The target is an SH3 domain-containing protein from Pseudonocardiaceae, possibly just one domain of it.

Target sequence: MESSRIFAALGTVAAVLTWVNPPVAVAEPAGKEVPAAAACRQHAHSAKDPFNNGYPSKGSVPVRSAGPYADCRIDGYIDDSTRLHYHCYTTNDHGNTWTWVRVVGENIAGWVWDNNLKGNGSAVRC

Starting antibody Fv, numbered sequentially along each chain: VH: QVQLLESGAELARPGASVKLSCKASGYTFTKSVLQWVRQRPGQGLEWIGAIDFGTGKTRYSQKFKGKATLTADTSSSTASMQLSSLASEDSAVYYCARLEDYPDYWGQGTSVTVSS VL: DIQMTQSPSSLSASLGGKVTITCKANQDVENNVAWYQHKPGKGPRLLIYYASSLGSGISSRFSGSGSGRDYSFSISNLEPEDAATYYCLQEEDAPWTFGGGTKLEIK

The predicted pose of the binder on its target:
């Protein structure tokens, strides 16, 4: 719960070891309708927020670098102890707001659904 | 349509304070950050700082810490900047702007003249 | 603070021509550069954001390019209304900083 890293996927040690299941991701919005063209796609994410310090609001929050959509691949998980720099927020094609975050001190960045961020994410629109 | 309307021109004496206002209309304030920028005569643009309307958080360029104080009043949709201890070098046009990639929105500018 | 060195400080060009303005940052700004037009008596107007993306409603006569520390801005097919002062702005790290500006005159 306190880990800011993916531990469930790390344990490829010996063939006999039990897999550590990935952490249960917090809820994210599904679109009401998801046309193929509105599936995962990238949005602009310039570093525009001068109030960029933030944190996840929950203990296992997906980060998705390919776009602000729940069907984009998860690149990692962060938790409420992970210090973030917010870039800006965007509204996806389903009307949900997502913030591009960078993890302070690590080379991990991507979109997080605003409801999984303290303060409901960035206040600066991309 | 988003609009930012700045207060009228100010004439002040050295050592005084003035309060400039920027009234926002045409959008909601659930997520809104305004920045302030100035231009002294014959000089380029200078970033002063920004305020988050919803939380009241502020950030200042080091040069303007102690000079500028940013506030916001969500009930009147107005951001304000108080400039204190005015000196002749504070004579400038002051702009407020909403931060967005596109379209961006700027006020028309408020002229401040400091003279004895 | 990140410094933006803009050049030239002024230039003059003919209608229908092309001009190019440059900004160099003192550190990598990861394409977080915007270009603004400023005319007396008006607020600045965003032309280019994220180094190369056109602002909404902005003519394709304006363009931007660059990466790392080195960024360029160009205006093609110059028109009389392009006479203005142009500024780059870095948005990588606060406090945000403008370049020194380039005053463009149209002959």
């Amino acid at each position: 719960m306190e880990s800011s890293r993916i531990f469930a996927a790390l344990g490829t040690v010996a063939a006999v070891l039990t897999w550590v299941n990935p952490p249960v991701a917090v809820a994210e919005p599904a679109g009401k309708e998801v046309p193929a063209a509105a599936a995962c796609r990238q949005h602009a994410h310039s570093a525009k927020d001068p109030f960029n310090n933030g944190y996840p609001s929950k203990g296992s929050v997906p980060v998705r670098s390919a776009g602000p959509y729940a069907d984009c691949r998860i690149d990692g998980y962060i938790d409420d102890s992970t210090r973030l720099h917010y870039h800006c927020y965007t509204t996806n094609d389903h009307g949900n707001t997502w913030t591009w975050v960078r993890v302070v001190g690590e080379n991990i960045a991507g979109w997080v659904w605003d409801n999984n961020l303290k303060g409901n994410g960035s206040a600066v629109r991309c | 349509q988003v609009q930012l309307l700045e207060s009228g021109a100010e004439l002040a004496r050295p050592g005084a304070s003035v309060k400039l206002s920027c009234k926002a209309s045409g959008y909601t304030f659930t997520k809104s950050v305004l920045q302030w920028v100035r231009q002294r005569p014959g000089q380029g643009l200078e970033w002063i700082g920004a305020i988050d309307f919803g939380t009241g958080k502020t950030r200042y360029s080091q040069k303007f810490k102690g000079k500028a104080t940013l506030t916001a009043d969500t009930s009147s949709s107005t951001a304000s900047m108080q400039l204190s201890s005015l000196a002749s070098e504070d004579s400038a046009v002051y702009y407020c702007a909403r931060l967005e990639d596109y379209p961006d929105y700027w006020g028309q500018g408020t002229s401040v003249t400091v003279s004895s | 603070d990140i410094q933006m060195t803009q050049s030239p400080s002024s230039l003059s060009a003919s209608l229908g021509g092309k001009v190019t303005i440059t900004c160099k940052a003192n550190q990598d700004v990861e394409n977080n550069v915007a270009w603004y037009q400023h005319k007396p008596g008006k607020g600045p107007r965003l032309l280019i954001y994220y180094a190369s993306s056109l602002g909404s409603g902005i003519s394709s006569r304006f363009s931007g390019s660059g990466s790392g520390r080195d960024y360029s801005f160009s205006i093609s097919n110059l028109e009389p209304e392009d006479a203005a002062t142009y500024y780059c702005l870095q948005e990588e790290d606060a406090p945000w900083t403008f370049g020194g500006g380039t005053k463009l005159e149209i002959k």

All structures and binding outcomes here come from computation, and none has been measured.

The short version for round 1, light N32V: predicted worse binding. Light Asn32 in CDR-L1 rests against target Ala47 and hydrogen-bonds to its backbone. Valine cannot make that bond, which may be the problem, though the variant's pose is too uncertain to confirm it.

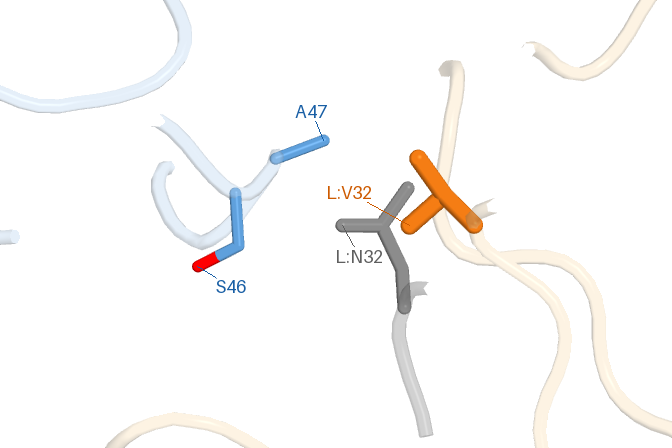
Light N32V near target Ser46 and Ala47, with the old side chain gray, the new one orange and target residues blue. Each close-up shows one of several predicted models, with close polar atoms joined by dashes; the text counts only contacts that most of the models share.

Round 2 tests heavy A50V, and the result is a predicted looser binder than the parent sequence. Heavy Ala50 in CDR-H2 sits against target Pro50 and Phe51. The variant cannot be placed reliably, but a branched side chain plausibly crowds a spot that suits a methyl group.

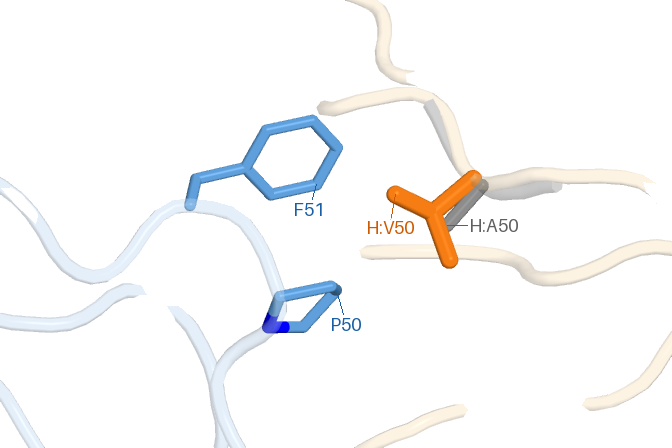
Heavy A50V laid onto the earlier pose, beside target Pro50 and Phe51.

Next to the parent sequence, heavy E100Y in round 3 is predicted to bind worse. Heavy Glu100 in CDR-H3 forms a salt bridge with target Arg125, and its backbone bonds to target Lys48. Tyrosine gives no dependable pose, and losing the charge pair is a reasonable suspect.

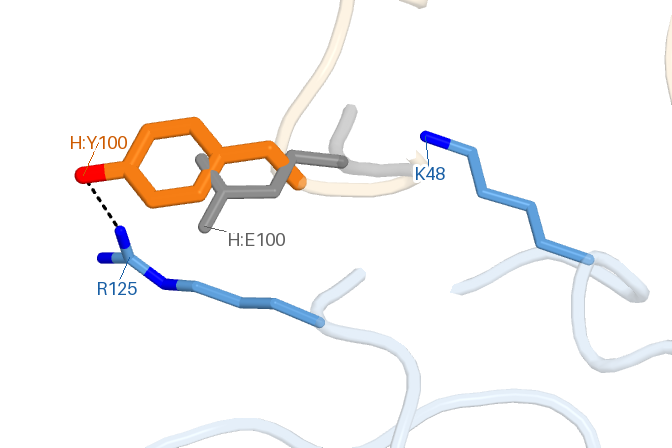
Heavy E100Y with target Lys48 and Arg125.

For round 4, light E92I, the short version is predicted weaker binding. Light Glu92 in CDR-L3 only grazes target Arg102, and the isoleucine variant's placement is unclear. Such a faint contact explains little, although a greasy side chain is an unnatural partner for arginine.

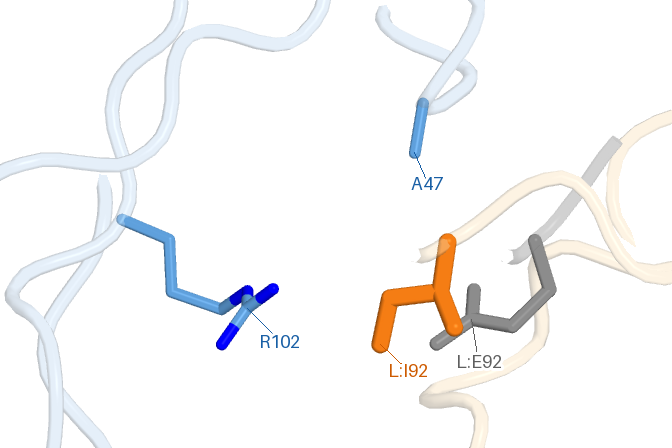
Light E92I with target Ala47 and Arg102.

Round 5 evaluates heavy D52T, which comes out as a looser binder in the prediction. Heavy Asp52 in CDR-H2 lies against target Phe51. Threonine branches closer to the backbone and may fit that ring less well, but there is no trustworthy model to check.

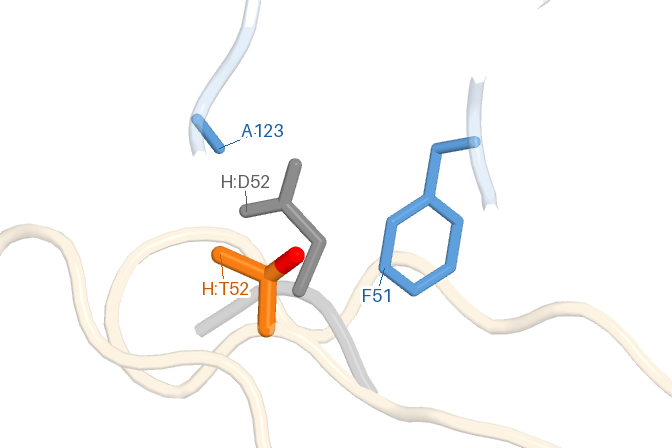
Heavy D52T with target Phe51 and Ala123.

Compared with the parent sequence, round 6's heavy L99Y is expected to bind far worse. Heavy Leu99 in CDR-H3 makes hydrophobic contact with target Pro50 and Val124. The variant's pose is unresolved, so I can only infer that a long, rigid ring is too much for this space.

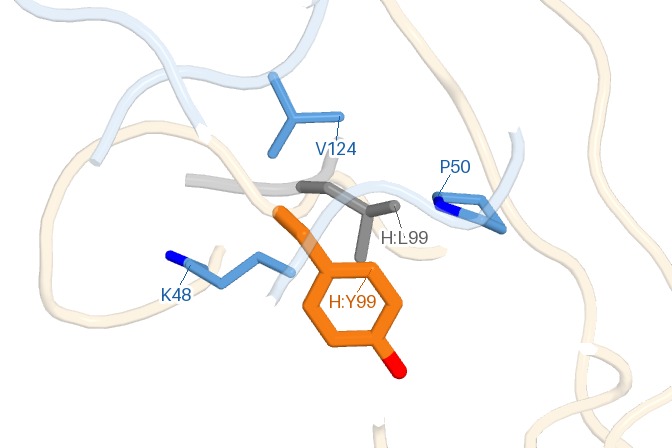
Heavy L99Y with target Lys48, Pro50 and Val124.

Round 7, light A94R, in short: much worse binding is expected. Light Ala94 in CDR-L3 also touches target Pro50. Arginine brings bulk and charge to a small nonpolar contact, and either could explain why no convincing complex emerges.

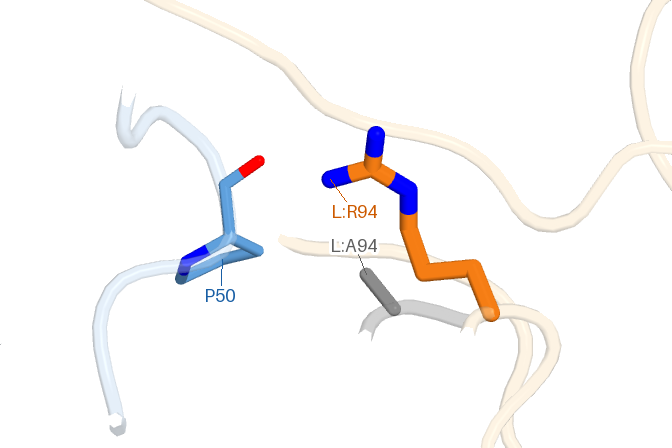
Light A94R laid onto the earlier pose, beside target Pro50.

Round 8 tests heavy D101T and yields a predicted tighter binder. Heavy Asp101 in CDR-H3 simply leans on target Cys126. Threonine keeps that contact, hydrogen-bonds to target Ser46 and pairs backbone to backbone with target Arg125. A compact, neutral hydroxyl side chain seems to let the loop settle closer. This becomes the parent sequence.

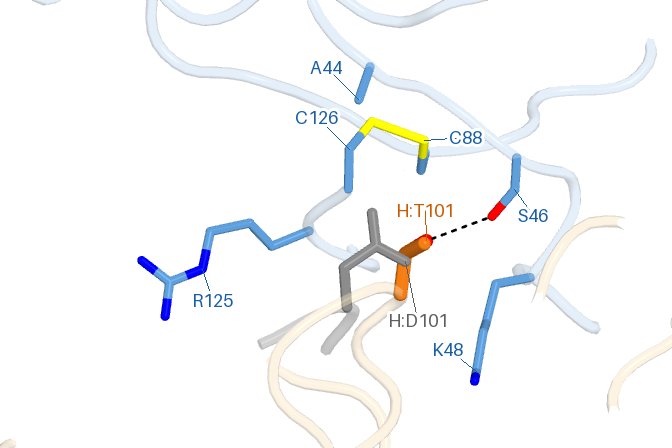
Heavy D101T among target Ser46, Arg125 and Cys126.

Against that parent, round 9's heavy D52N + heavy K57Q + light E91D is predicted to bind better. Both heavy changes remove a charge from CDR-H2 while staying against target Phe51, which may suit its nonpolar ring. Light Asp91 in CDR-L3 keeps the salt bridge to target Lys48 with a shorter reach. Elsewhere, heavy Tyr102 gains a hydrogen bond to that lysine as heavy Glu100 loses one. All three changes carry forward, with no way to divide the credit.

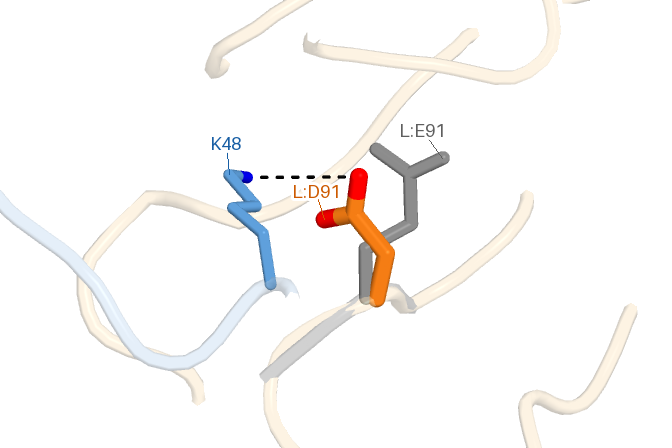
Light E91D near target Lys48, with the old binder laid onto the new pose.

The short version for round 10, light E30K + N32D + W96F: predicted better binding. Light position 30 in CDR-L1 has no lasting contact before or after. Light Asn32, by now hydrogen-bonded to target Lys48, becomes an aspartate that forms a salt bridge with it and bonds to target Ser46, while light Asp91 loses its bridge. Light Phe96 in CDR-L3 keeps tryptophan's contact with target Lys48 but not Pro50. The set is kept, though no single change is isolated.

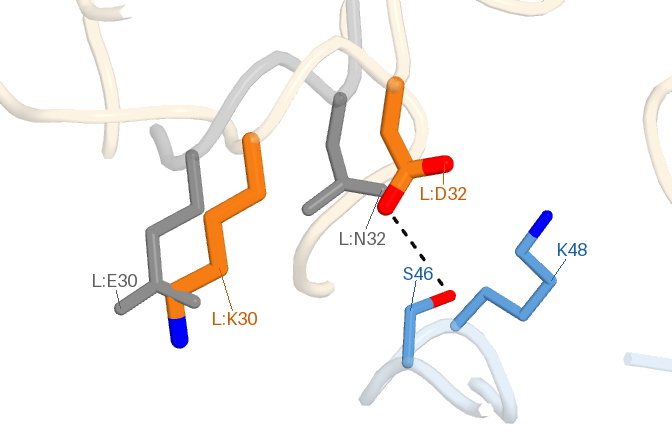
Light N32D and E30K with target Ser46 and Lys48.

Round 11 evaluates heavy P103D, and the model makes it a tighter binder than the parent sequence. Neither residue at this CDR-H3 position holds a contact with the target. Instead the pose shifts: heavy Val33 and Gln35 reach target Pro50 as heavy Arg59 and Leu99 leave it, and heavy Gln35 bonds to the backbone of target Lys48. The effect looks indirect, perhaps from freeing the loop of proline's constraint. The change stays.

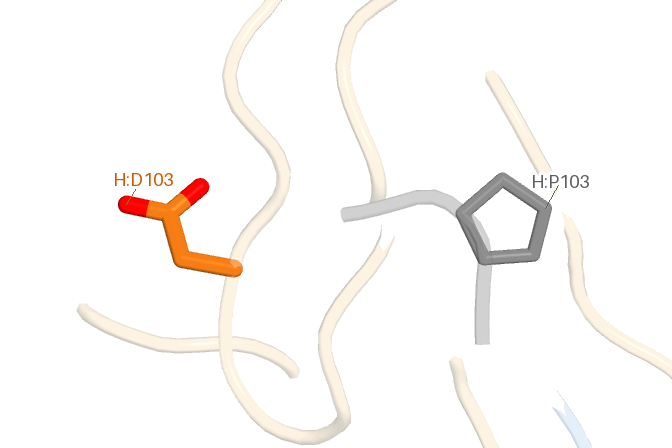
Heavy P103D with the old binder laid onto the new pose and no target residue close enough to draw.

Next to the updated parent, round 12's heavy A50V + light D93L + light F96I is predicted to bind far worse. Heavy Ala50 touches target Pro50 and Phe51, light Asp93 in CDR-L3 brushes target Asn52, and light Phe96 now meets both target Lys48 and Pro50. The variant has no reliable pose. A50V was unfavorable alone, but the other changes may add to the damage.

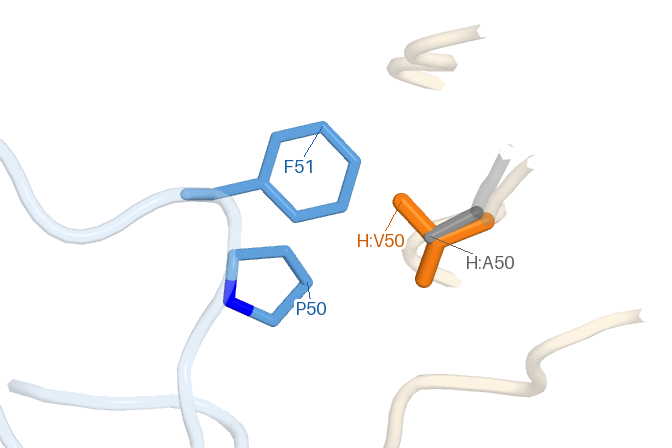
Heavy A50V beside target Pro50 and Phe51.

Round 13, heavy R98L + light K30R + light E92K, in short: likely no real change. Heavy Leu98 in CDR-H3 removes a positive charge near target Arg125. Light Arg30 keeps lysine's contact with target Arg102 and adds a backbone hydrogen bond, but brings like charges together. Light Lys92 gives up glutamate's salt bridge to target Arg102 and its bonds to target His85. Gains and losses may cancel, and the parent sequence stands.

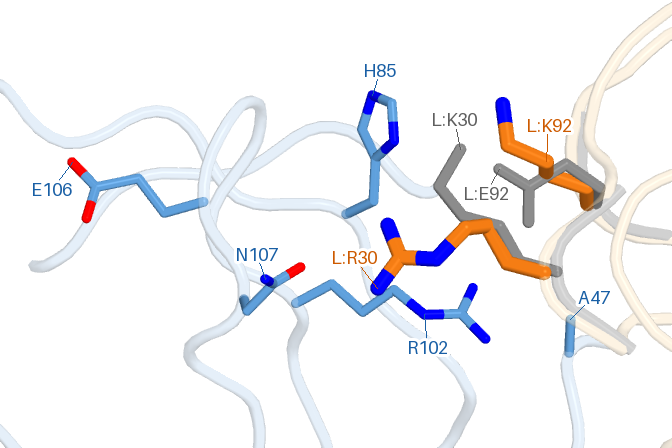
Light E92K and K30R near target His85 and Arg102.

Round 14 tests light F96N, giving a predicted looser binder. Phenylalanine lies against target Lys48 and Pro50, whereas the small, polar asparagine holds neither. Light Asp91 and Glu92 also lose contacts, suggesting that the ring helps seat CDR-L3.

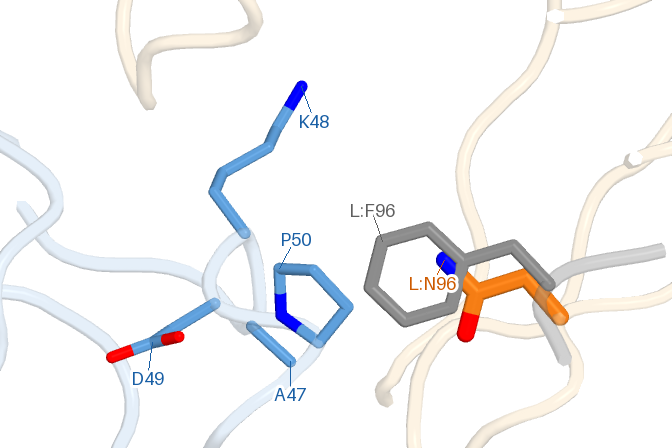
Light F96N near target Lys48, Asp49 and Pro50.

Relative to the parent sequence, heavy T58Q + light Y50H + light F96W in round 15 is expected to bind worse. Heavy position 58 in CDR-H2 only skims target Phe51 either way. Light His50 in CDR-L2 keeps tyrosine's contact with target His87 but loses His45. The restored light Trp96 adds target Asp49, while heavy Leu99 and light Asp91 lose touch with target Lys48. The blame cannot be assigned to one change.

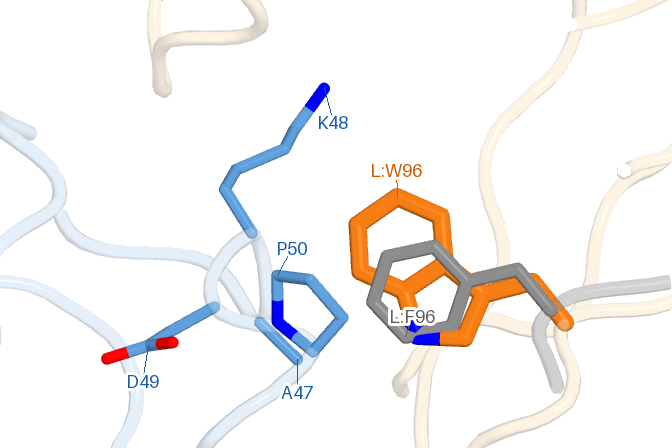
Light F96W with target Lys48, Asp49 and Pro50.

The short version for round 16, light F96G: worse binding is expected. Removing the ring erases its contacts with target Lys48 and Pro50, and heavy Trp47 also comes away from that proline. Heavy Tyr102 gains bonds to the target backbone, apparently too little to compensate. As with asparagine, the space seems to need filling.

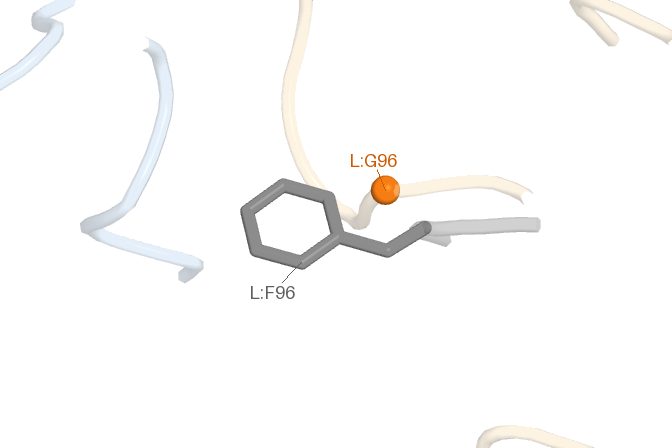
Light F96G with the old binder laid onto the new pose and no target residue close enough to draw.

Round 17 evaluates heavy T101N, and the prediction is a far looser binder. Heavy Thr101 now nestles against target Ala44, His45 and Cys126 and hydrogen-bonds to both the side chain and backbone of target Ser46. Asparagine retains only the contacts with target Cys126. Since the similarly shaped aspartate also trails threonine, the hydroxyl and methyl arrangement probably matters more than neutrality alone.

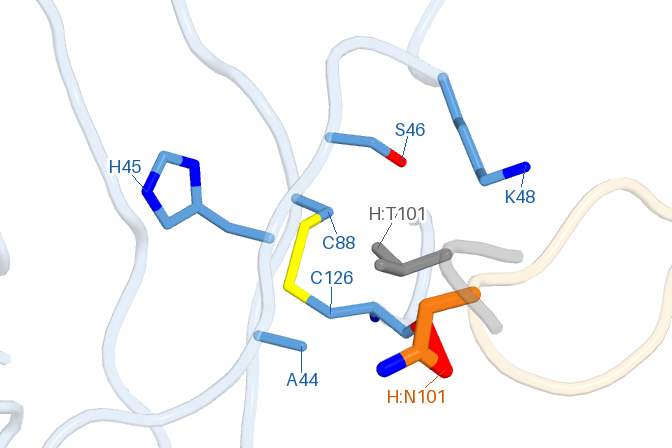
Heavy T101N among target Ala44, His45, Ser46 and Cys126.

The best design is the one from round 11, predicted to bind far better than the start, with a confidently modelled interface. It carries heavy D52N + K57Q + D101T + P103D and light E30K + N32D + E91D + W96F.

Final sequence: VH: QVQLLESGAELARPGASVKLSCKASGYTFTKSVLQWVRQRPGQGLEWIGAINFGTGQTRYSQKFKGKATLTADTSSSTASMQLSSLASEDSAVYYCARLETYDDYWGQGTSVTVSS VL: DIQMTQSPSSLSASLGGKVTITCKANQDVKNDVAWYQHKPGKGPRLLIYYASSLGSGISSRFSGSGSGRDYSFSISNLEPEDAATYYCLQDEDAPFTFGGGTKLEIK

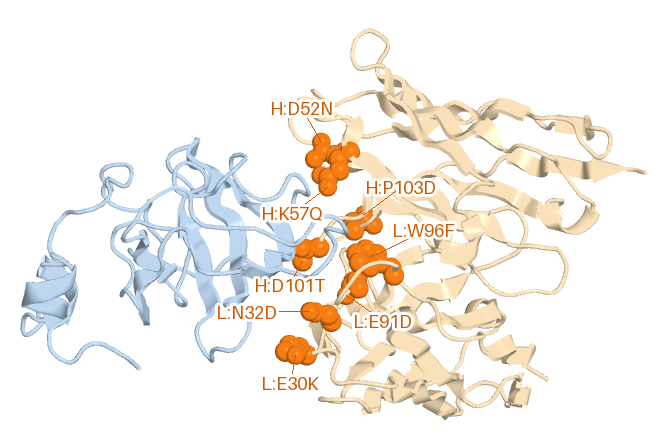
The final complex, with the target pale blue, the binder pale orange and side chains that differ from the start as orange spheres.

The predictions favor a close fit around the target's loop from Ala44 to Phe51. Target Pro50 is best met by alanines at heavy 50 and light 94 and an aromatic ring at light 96, with heavy Leu99 beside target Lys48. Target Phe51 accommodates neutral amides at heavy 52 and 57, though these were only tested within a combination. Threonine at heavy 101, linking target Ser46 and Cys126, is the best-supported single choice, and aspartate in place of proline at heavy 103 appears to help indirectly.

In the final model, acids meet the target's basic residues: heavy Glu100 pairs with Arg125, heavy Asp104 with Lys48, and light Asp32 and Glu92 with Arg102, although Glu92 can be replaced in one combination without a net predicted cost. The predictions argue against extra bulk at heavy 50, heavy 99 or light 94, small residues at light 96, asparagine or aspartate at heavy 101, and hydrophobic replacements at light 32, light 92 or heavy 100.